Researcher: The target is the small subunit of exodeoxyribonuclease 7, and the binder is a 69-residue minibinder.

Target sequence: MNMTENANTADVSGYSFEKAVAELESIVARLERGDVALDESIAIYERGEALKKHCETLLNAAEKRIEKIRLDRAGKPQGVEPLDGE

Starting binder: QSMVEKIKELLKAGDIEGAKAYIREEKAKAEDDSPRFLVEMFKLFIAEPPEGMTASESIKLFREVVLKQ

Here is the predicted structure of the unmutated complex.
Amino acid sequence: MNMTENANTADVSGYSFEKAVAELESIVARLERGDVALDESIAIYERGEALKKHCETLLNAAEKRIEKIRLDRAGKPQGVEPLDGE
Amino acid sequence: QSMVEKIKELLKAGDIEGAKAYIREEKAKAEDDSPRFLVEMFKLFIAEPPEGMTASESIKLFREVVLKQ
């Protein structure tokens, strides 16, 4: 459960990793060009930080899931037959 | 020398194409989209972008070489 969600970043939790990185690239480029008003710059910076944190969360979750699968293969089955990985 | 250190050296030397080739090589060795490889590349290019690149250029390179084929 992510307690840092707010209206500016509420939709970020639904982003795929690829979408989050693509938007992060766009946000950073806009800030670098300096064509963003001061108040918008603050909001966009906060959104960029939320996108980065979301990416980290997705990567950490994926890493834990792969490690769990490897342990299950080595130690014991998960109980549901993986007939074809569908 | 770690994979990350070698990538940083190549980028610092201005050898962008060499860095891309090396990253693609290491990605292929990781097989099956290793999350650990992605974590290391995310840290390198997005969390603390390399010197000599703008942050947006660094993210673009990550998308081009790490996320795409």

What is the site like?

Modeller: It is a helical surface where the target's nonpolar F17, V21, L24, V28, L59 and I66 lie among charged residues such as E25, E32, K52 and E63. The binder faces it with helices 3 and 4. All structures and outcomes here are computed rather than measured, by comparing predicted interfaces. Each mutant is built on the incumbent, the best design so far, and judged against it.

Researcher: The binder's F62, in helix 4, rests against target F17 and V21. Suppose F62I were present. Would predicted binding be poorer?

Modeller: Yes, far poorer, and the binder has no reliable placement. Isoleucine is still hydrophobic, but probably cannot cover the surface that the flat ring does.

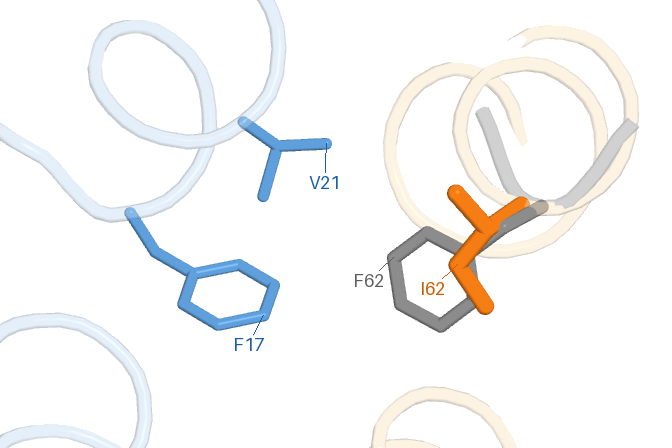
F62I laid onto the incumbent's pose, with the old side chain gray, the new one orange, and target F17 and V21 blue. Here and below, any dashes link polar atoms that lie close in one sampled model; the text goes by what most predictions agree on, which may be fewer bonds.

Researcher: Binder I59, also in helix 4, touches target L24, E25 and V28. In the model, does I59V tighten or loosen the complex?

Modeller: It loosens it, leaving the docking uncertain. Valine is one carbon smaller and may underfill this patch.

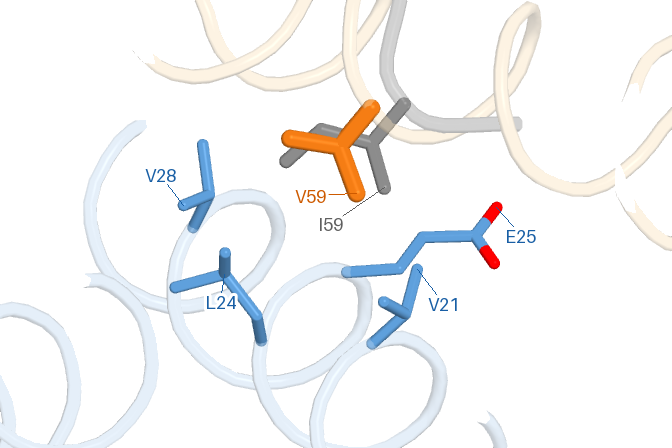
I59V beside target V21, L24, E25 and V28.

Researcher: In helix 3, binder L38 lies against target L59. Does L38F weaken predicted binding?

Modeller: Yes, greatly, and no trustworthy arrangement emerges. The rigid ring may be too bulky for the space leucine occupies.

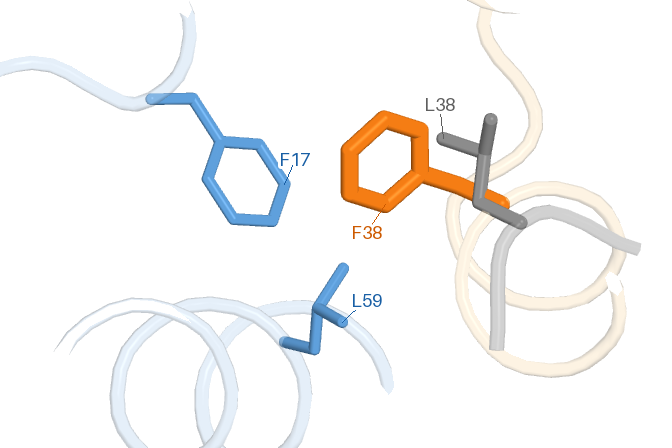
L38F with target F17 and L59.

Researcher: Binder F42, in helix 3, spans target F17, K52, C55, E56 and L59. Should F42V be considered a gain-of-binding mutant?

Modeller: No, it is predicted to lose heavily, and its position on the target is unresolved. Valine probably leaves a hollow where the ring bridges the target's helices.

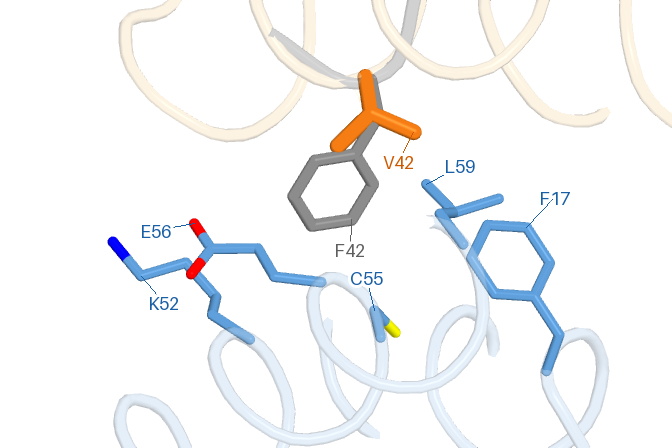
F42V laid onto the incumbent's pose, with target F17, K52, C55, E56 and L59.

Researcher: Further along helix 3, binder I46 meets target V21 and K52. How does I46L affect the computed favourability of binding?

Modeller: It goes down, and the binding mode becomes doubtful. These side chains are the same size, so the position of the branch seems to matter.

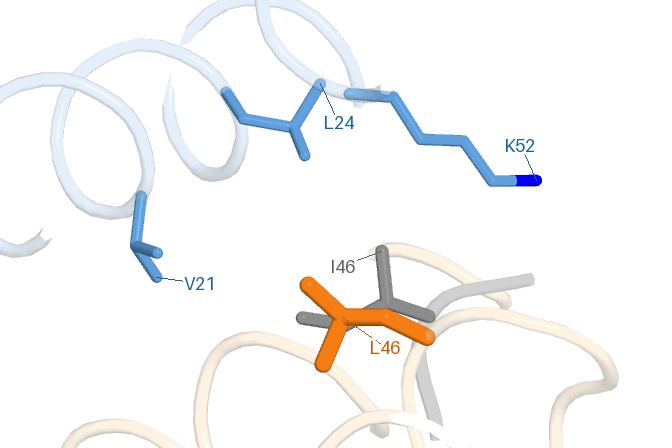
I46L near target V21, L24 and K52.

Researcher: I59N replaces the binder isoleucine lying on target L24, E25 and V28. How would you characterise the outcome?

Modeller: Predicted binding is impaired, with no dependable docking. A polar amide likely suits this largely nonpolar patch poorly. Taken with valine, it suggests a need for both size and hydrophobicity.

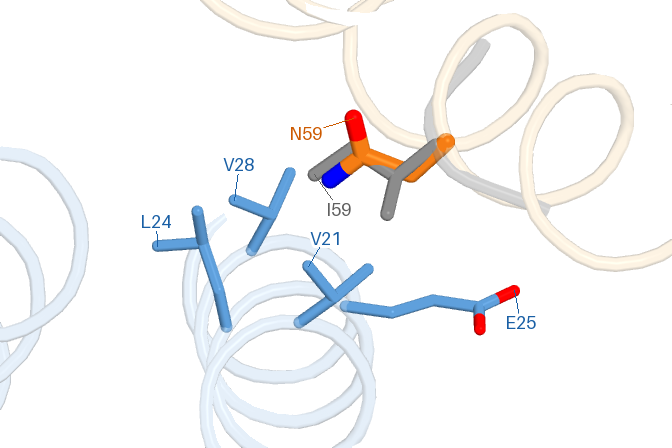
I59N among target V21, L24, E25 and V28.

Researcher: Suppose F62D replaced the binder's ring against target F17 and V21. Would you expect a poorer binder?

Modeller: Yes, a much poorer one, which the model cannot place with confidence. Aspartate puts a charge against nonpolar residues, but since isoleucine also fares badly, losing the ring is the likely common cause.

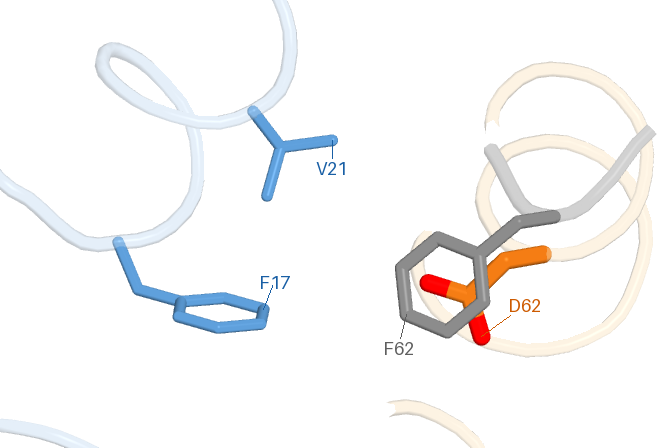
F62D facing target F17 and V21.

Researcher: Binder A55, in helix 4, hydrogen-bonds through its backbone to target E32. Does A55L tighten or loosen the modelled complex?

Modeller: It loosens it, and the geometry becomes uncertain. Leucine has the same backbone, but its bulk may hinder the close approach to E32. The starting design remains the incumbent.

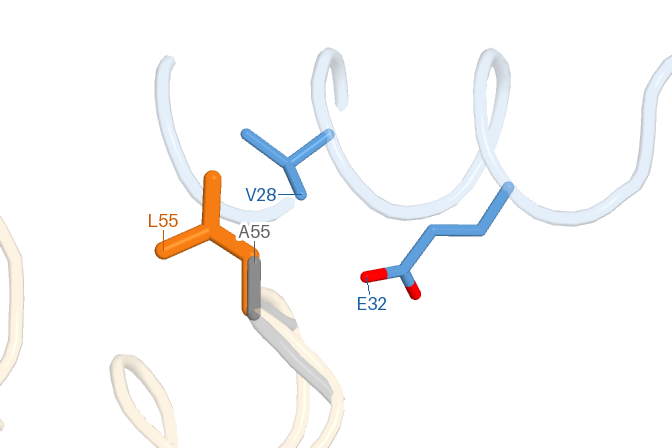
A55L laid onto the incumbent's pose, beside target V28 and E32.

Researcher: Binder E48 sits in a loop and has no lasting contact with the target. Does E48D weaken binding?

Modeller: No, it strengthens predicted binding, so E48D is carried forward. D48 makes no persistent contact either. Elsewhere, binder R36 comes near target R70, a pairing of like charges, so the contacts do not explain the gain.

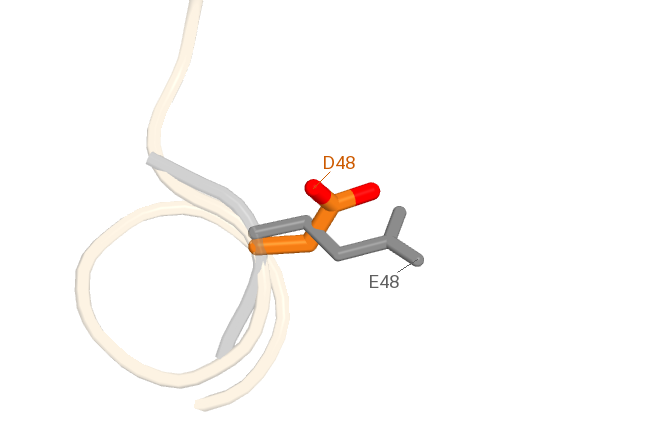
E48D with the earlier binder laid onto the mutant's pose and no target residue close enough to draw.

Researcher: Back at binder L38, which touches target L59, does L38M count as a gain of binding?

Modeller: No, it is predicted to be about neutral, and leucine stays. Methionine leans on target F17 instead, while binder I46 regains its starting contact with target V21. A flexible chain may fit where phenylalanine's ring cannot.

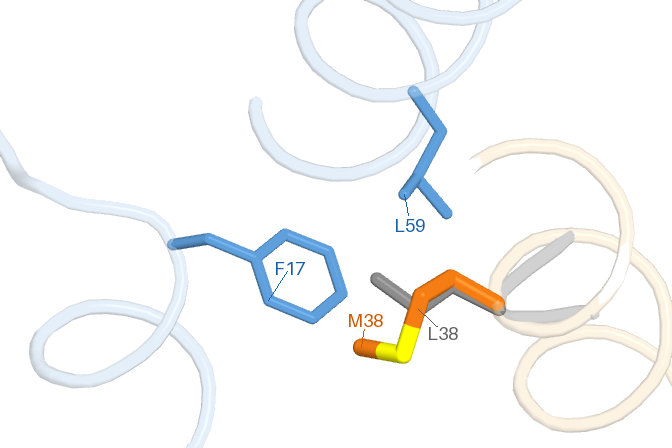
L38M with target F17 and L59.

Researcher: Binder E31 is another loop residue without a regular partner on the target. What does E31G do to the computed favourability of binding?

Modeller: It lowers it. Glycine finds no partner either, and binder I46 again picks up target V21, which does not account for a loss. Glycine may make the loop too flexible.

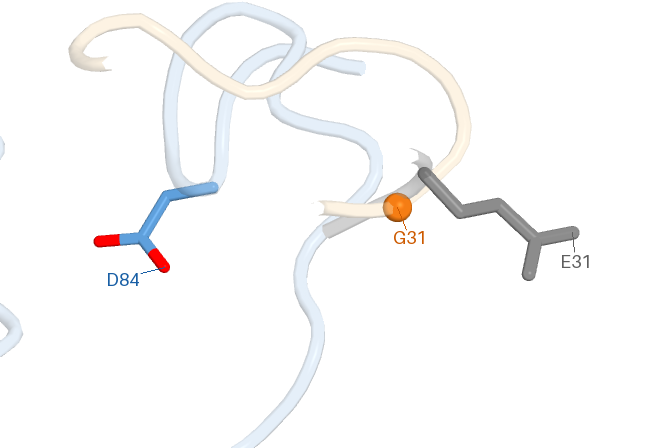
E31G with target D84.

Researcher: F42V now comes on the D48 background, replacing the binder ring that covers target F17, K52, C55, E56 and L59. What is the binding outcome?

Modeller: Severely impaired in the prediction, again without a credible placement. The loop substitution apparently cannot compensate for so much lost packing.

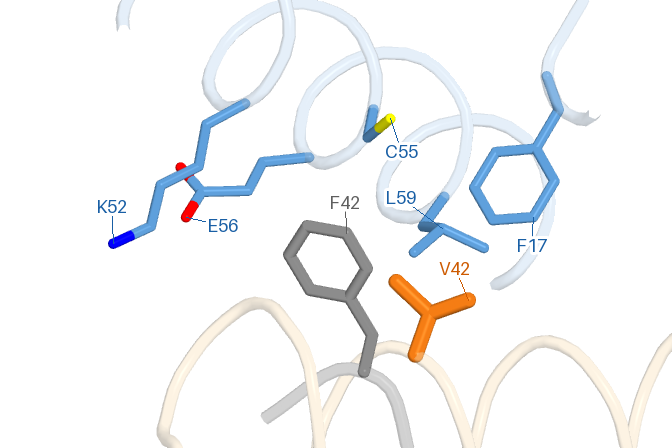
F42V amid target F17, K52, C55, E56 and L59.

Researcher: Binder K60, in helix 4, lies against target E25. With K60T, would the binder be poorer?

Modeller: Yes, it is predicted to be, even though threonine hydrogen-bonds to E25. Lysine's length and positive charge may be worth more beside this acidic residue than the new bond.

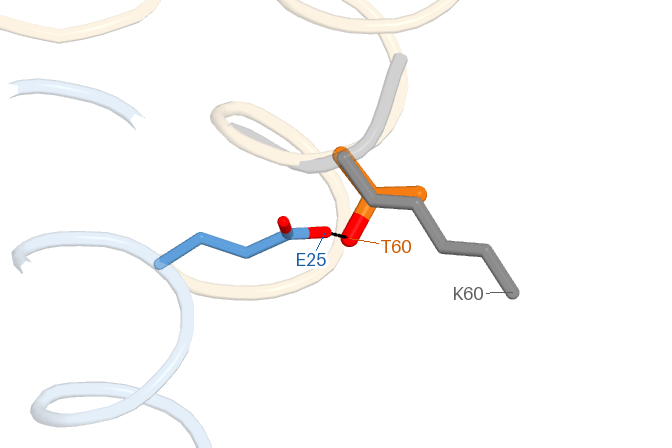
K60T next to target E25.

Researcher: Binder S56, in helix 4, touches target V28 and A29, and hydrogen-bonds to E32 through both backbone and side chain. Does S56E tighten or loosen the modelled complex?

Modeller: It loosens it sharply, and no convincing pose remains. Glutamate removes the hydroxyl, and probably both crowds the spot and repels E32.

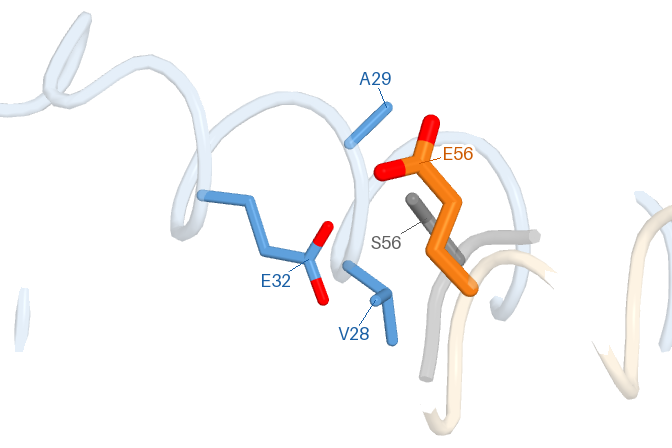
S56E with target V28, A29 and E32.

Researcher: Binder V39, in helix 3, contacts target L59. Does V39R weaken predicted binding?

Modeller: No, it strengthens it greatly, and V39R joins E48D in the incumbent. Arginine keeps the contact with target L59, hydrogen-bonds to N60, and lies against E63, forming a salt bridge with it. Binder L38 also gains target F17, and binder I46 regains V21. Arginine's hydrocarbon stem probably does valine's job while its charged tip reaches polar partners beyond.

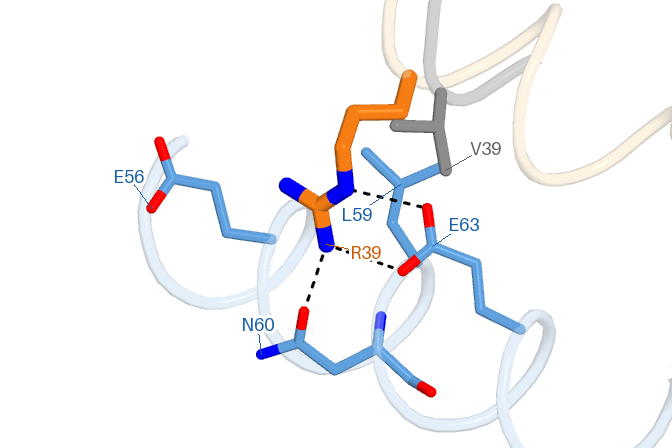
V39R with target E56, L59, N60 and E63.

Researcher: On this incumbent, I59N again removes the binder isoleucine from target L24, E25 and V28. Is it a gain-of-binding mutant here?

Modeller: No, the predicted loss is large, and the docking is unreliable. The new polar bonds on helix 3 apparently cannot replace nonpolar packing on helix 4.

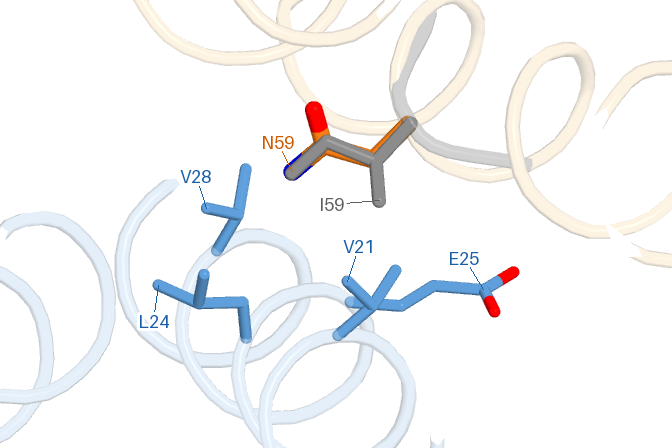
I59N on the R39 background, with target V21, L24, E25 and V28.

Researcher: Binder P35, early in helix 3, now touches target A62, E63 and I66. How does P35I affect the computed favourability of binding?

Modeller: It goes up, and P35I is kept. Isoleucine touches the same residues, while binder R39 stops packing against target E63 but retains the salt bridge. The contacts alone do not explain the gain, though isoleucine may cover A62 and I66 more fully.

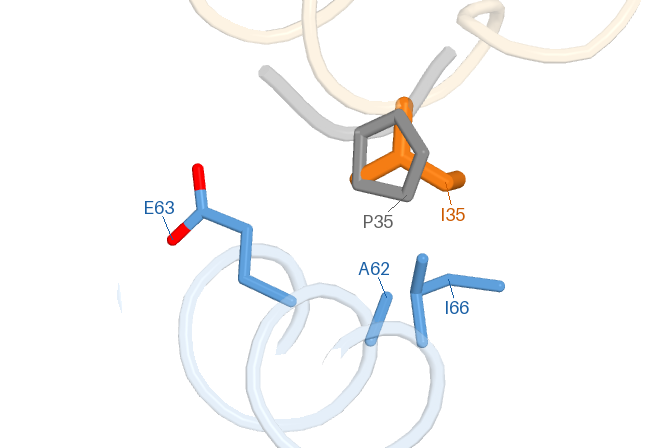
P35I against target A62, E63 and I66.

Researcher: D48E restores glutamate in the binder's loop, where aspartate has no stable target contact. How would you characterise that outcome?

Modeller: Predicted binding is essentially unchanged, so D48 stays. Glutamate forms no lasting contact either, and aspartate's earlier advantage seems to depend on the background.

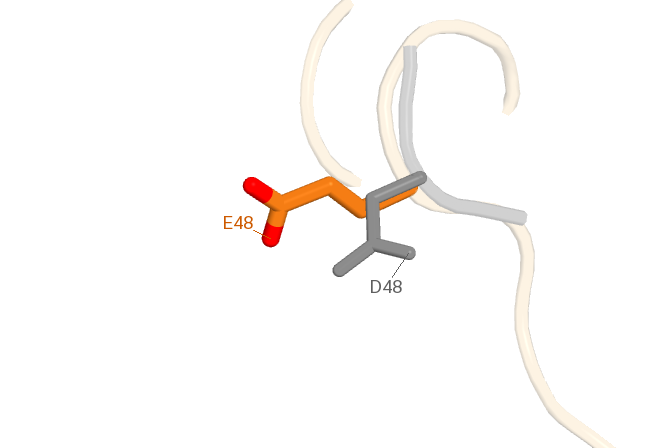
D48E, with no target residue near enough to draw.

Researcher: Which design is best overall?

Modeller: The one carrying P35I/V39R/E48D. Its interface is confidently modelled, and it is predicted to bind far better than the start.

Its sequence: QSMVEKIKELLKAGDIEGAKAYIREEKAKAEDDSIRFLREMFKLFIADPPEGMTASESIKLFREVVLKQ

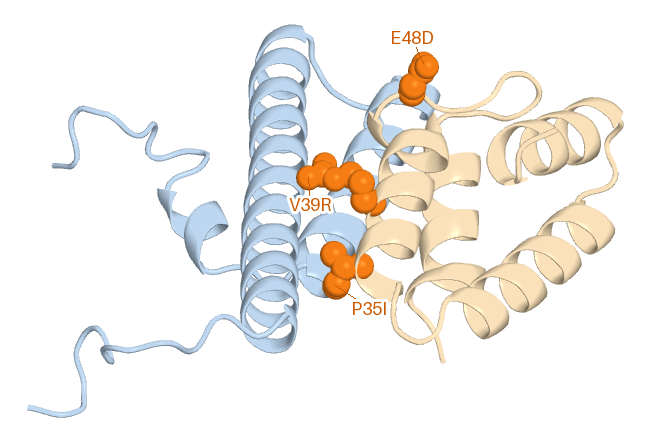
The whole final complex, with the target pale blue, the binder pale orange and the P35I/V39R/E48D side chains as orange spheres.

Researcher: What does this target want from a binder?

Modeller: The predictions favor a closely fitted hydrophobic centre. That means phenylalanines at binder positions 42 and 62 around target F17, isoleucine at 46 against target V21 and K52, and isoleucine at 59 against target L24 and V28. Binder position 38 accepts leucine or methionine, and 35 does better with isoleucine than proline beside target A62 and I66.

Around that centre, they favor partners for the target's glutamates: arginine at binder position 39 for E63, lysine at 60 near E25, and small residues at 55 and 56, with serine's hydroxyl, for E32. Binder R63 also forms a salt bridge with target E25, and binder L67 covers target F17 and V21, though no mutant tests either.

The predictions argue against shrinking the binder's central rings, putting polar groups at 59 or 62, adding bulk at 55 or a ring at 38, placing an acid at 56, and introducing glycine at 31. Even conservative substitutions at 46 and 59 cost predicted binding, so shape appears to matter as well as hydrophobicity.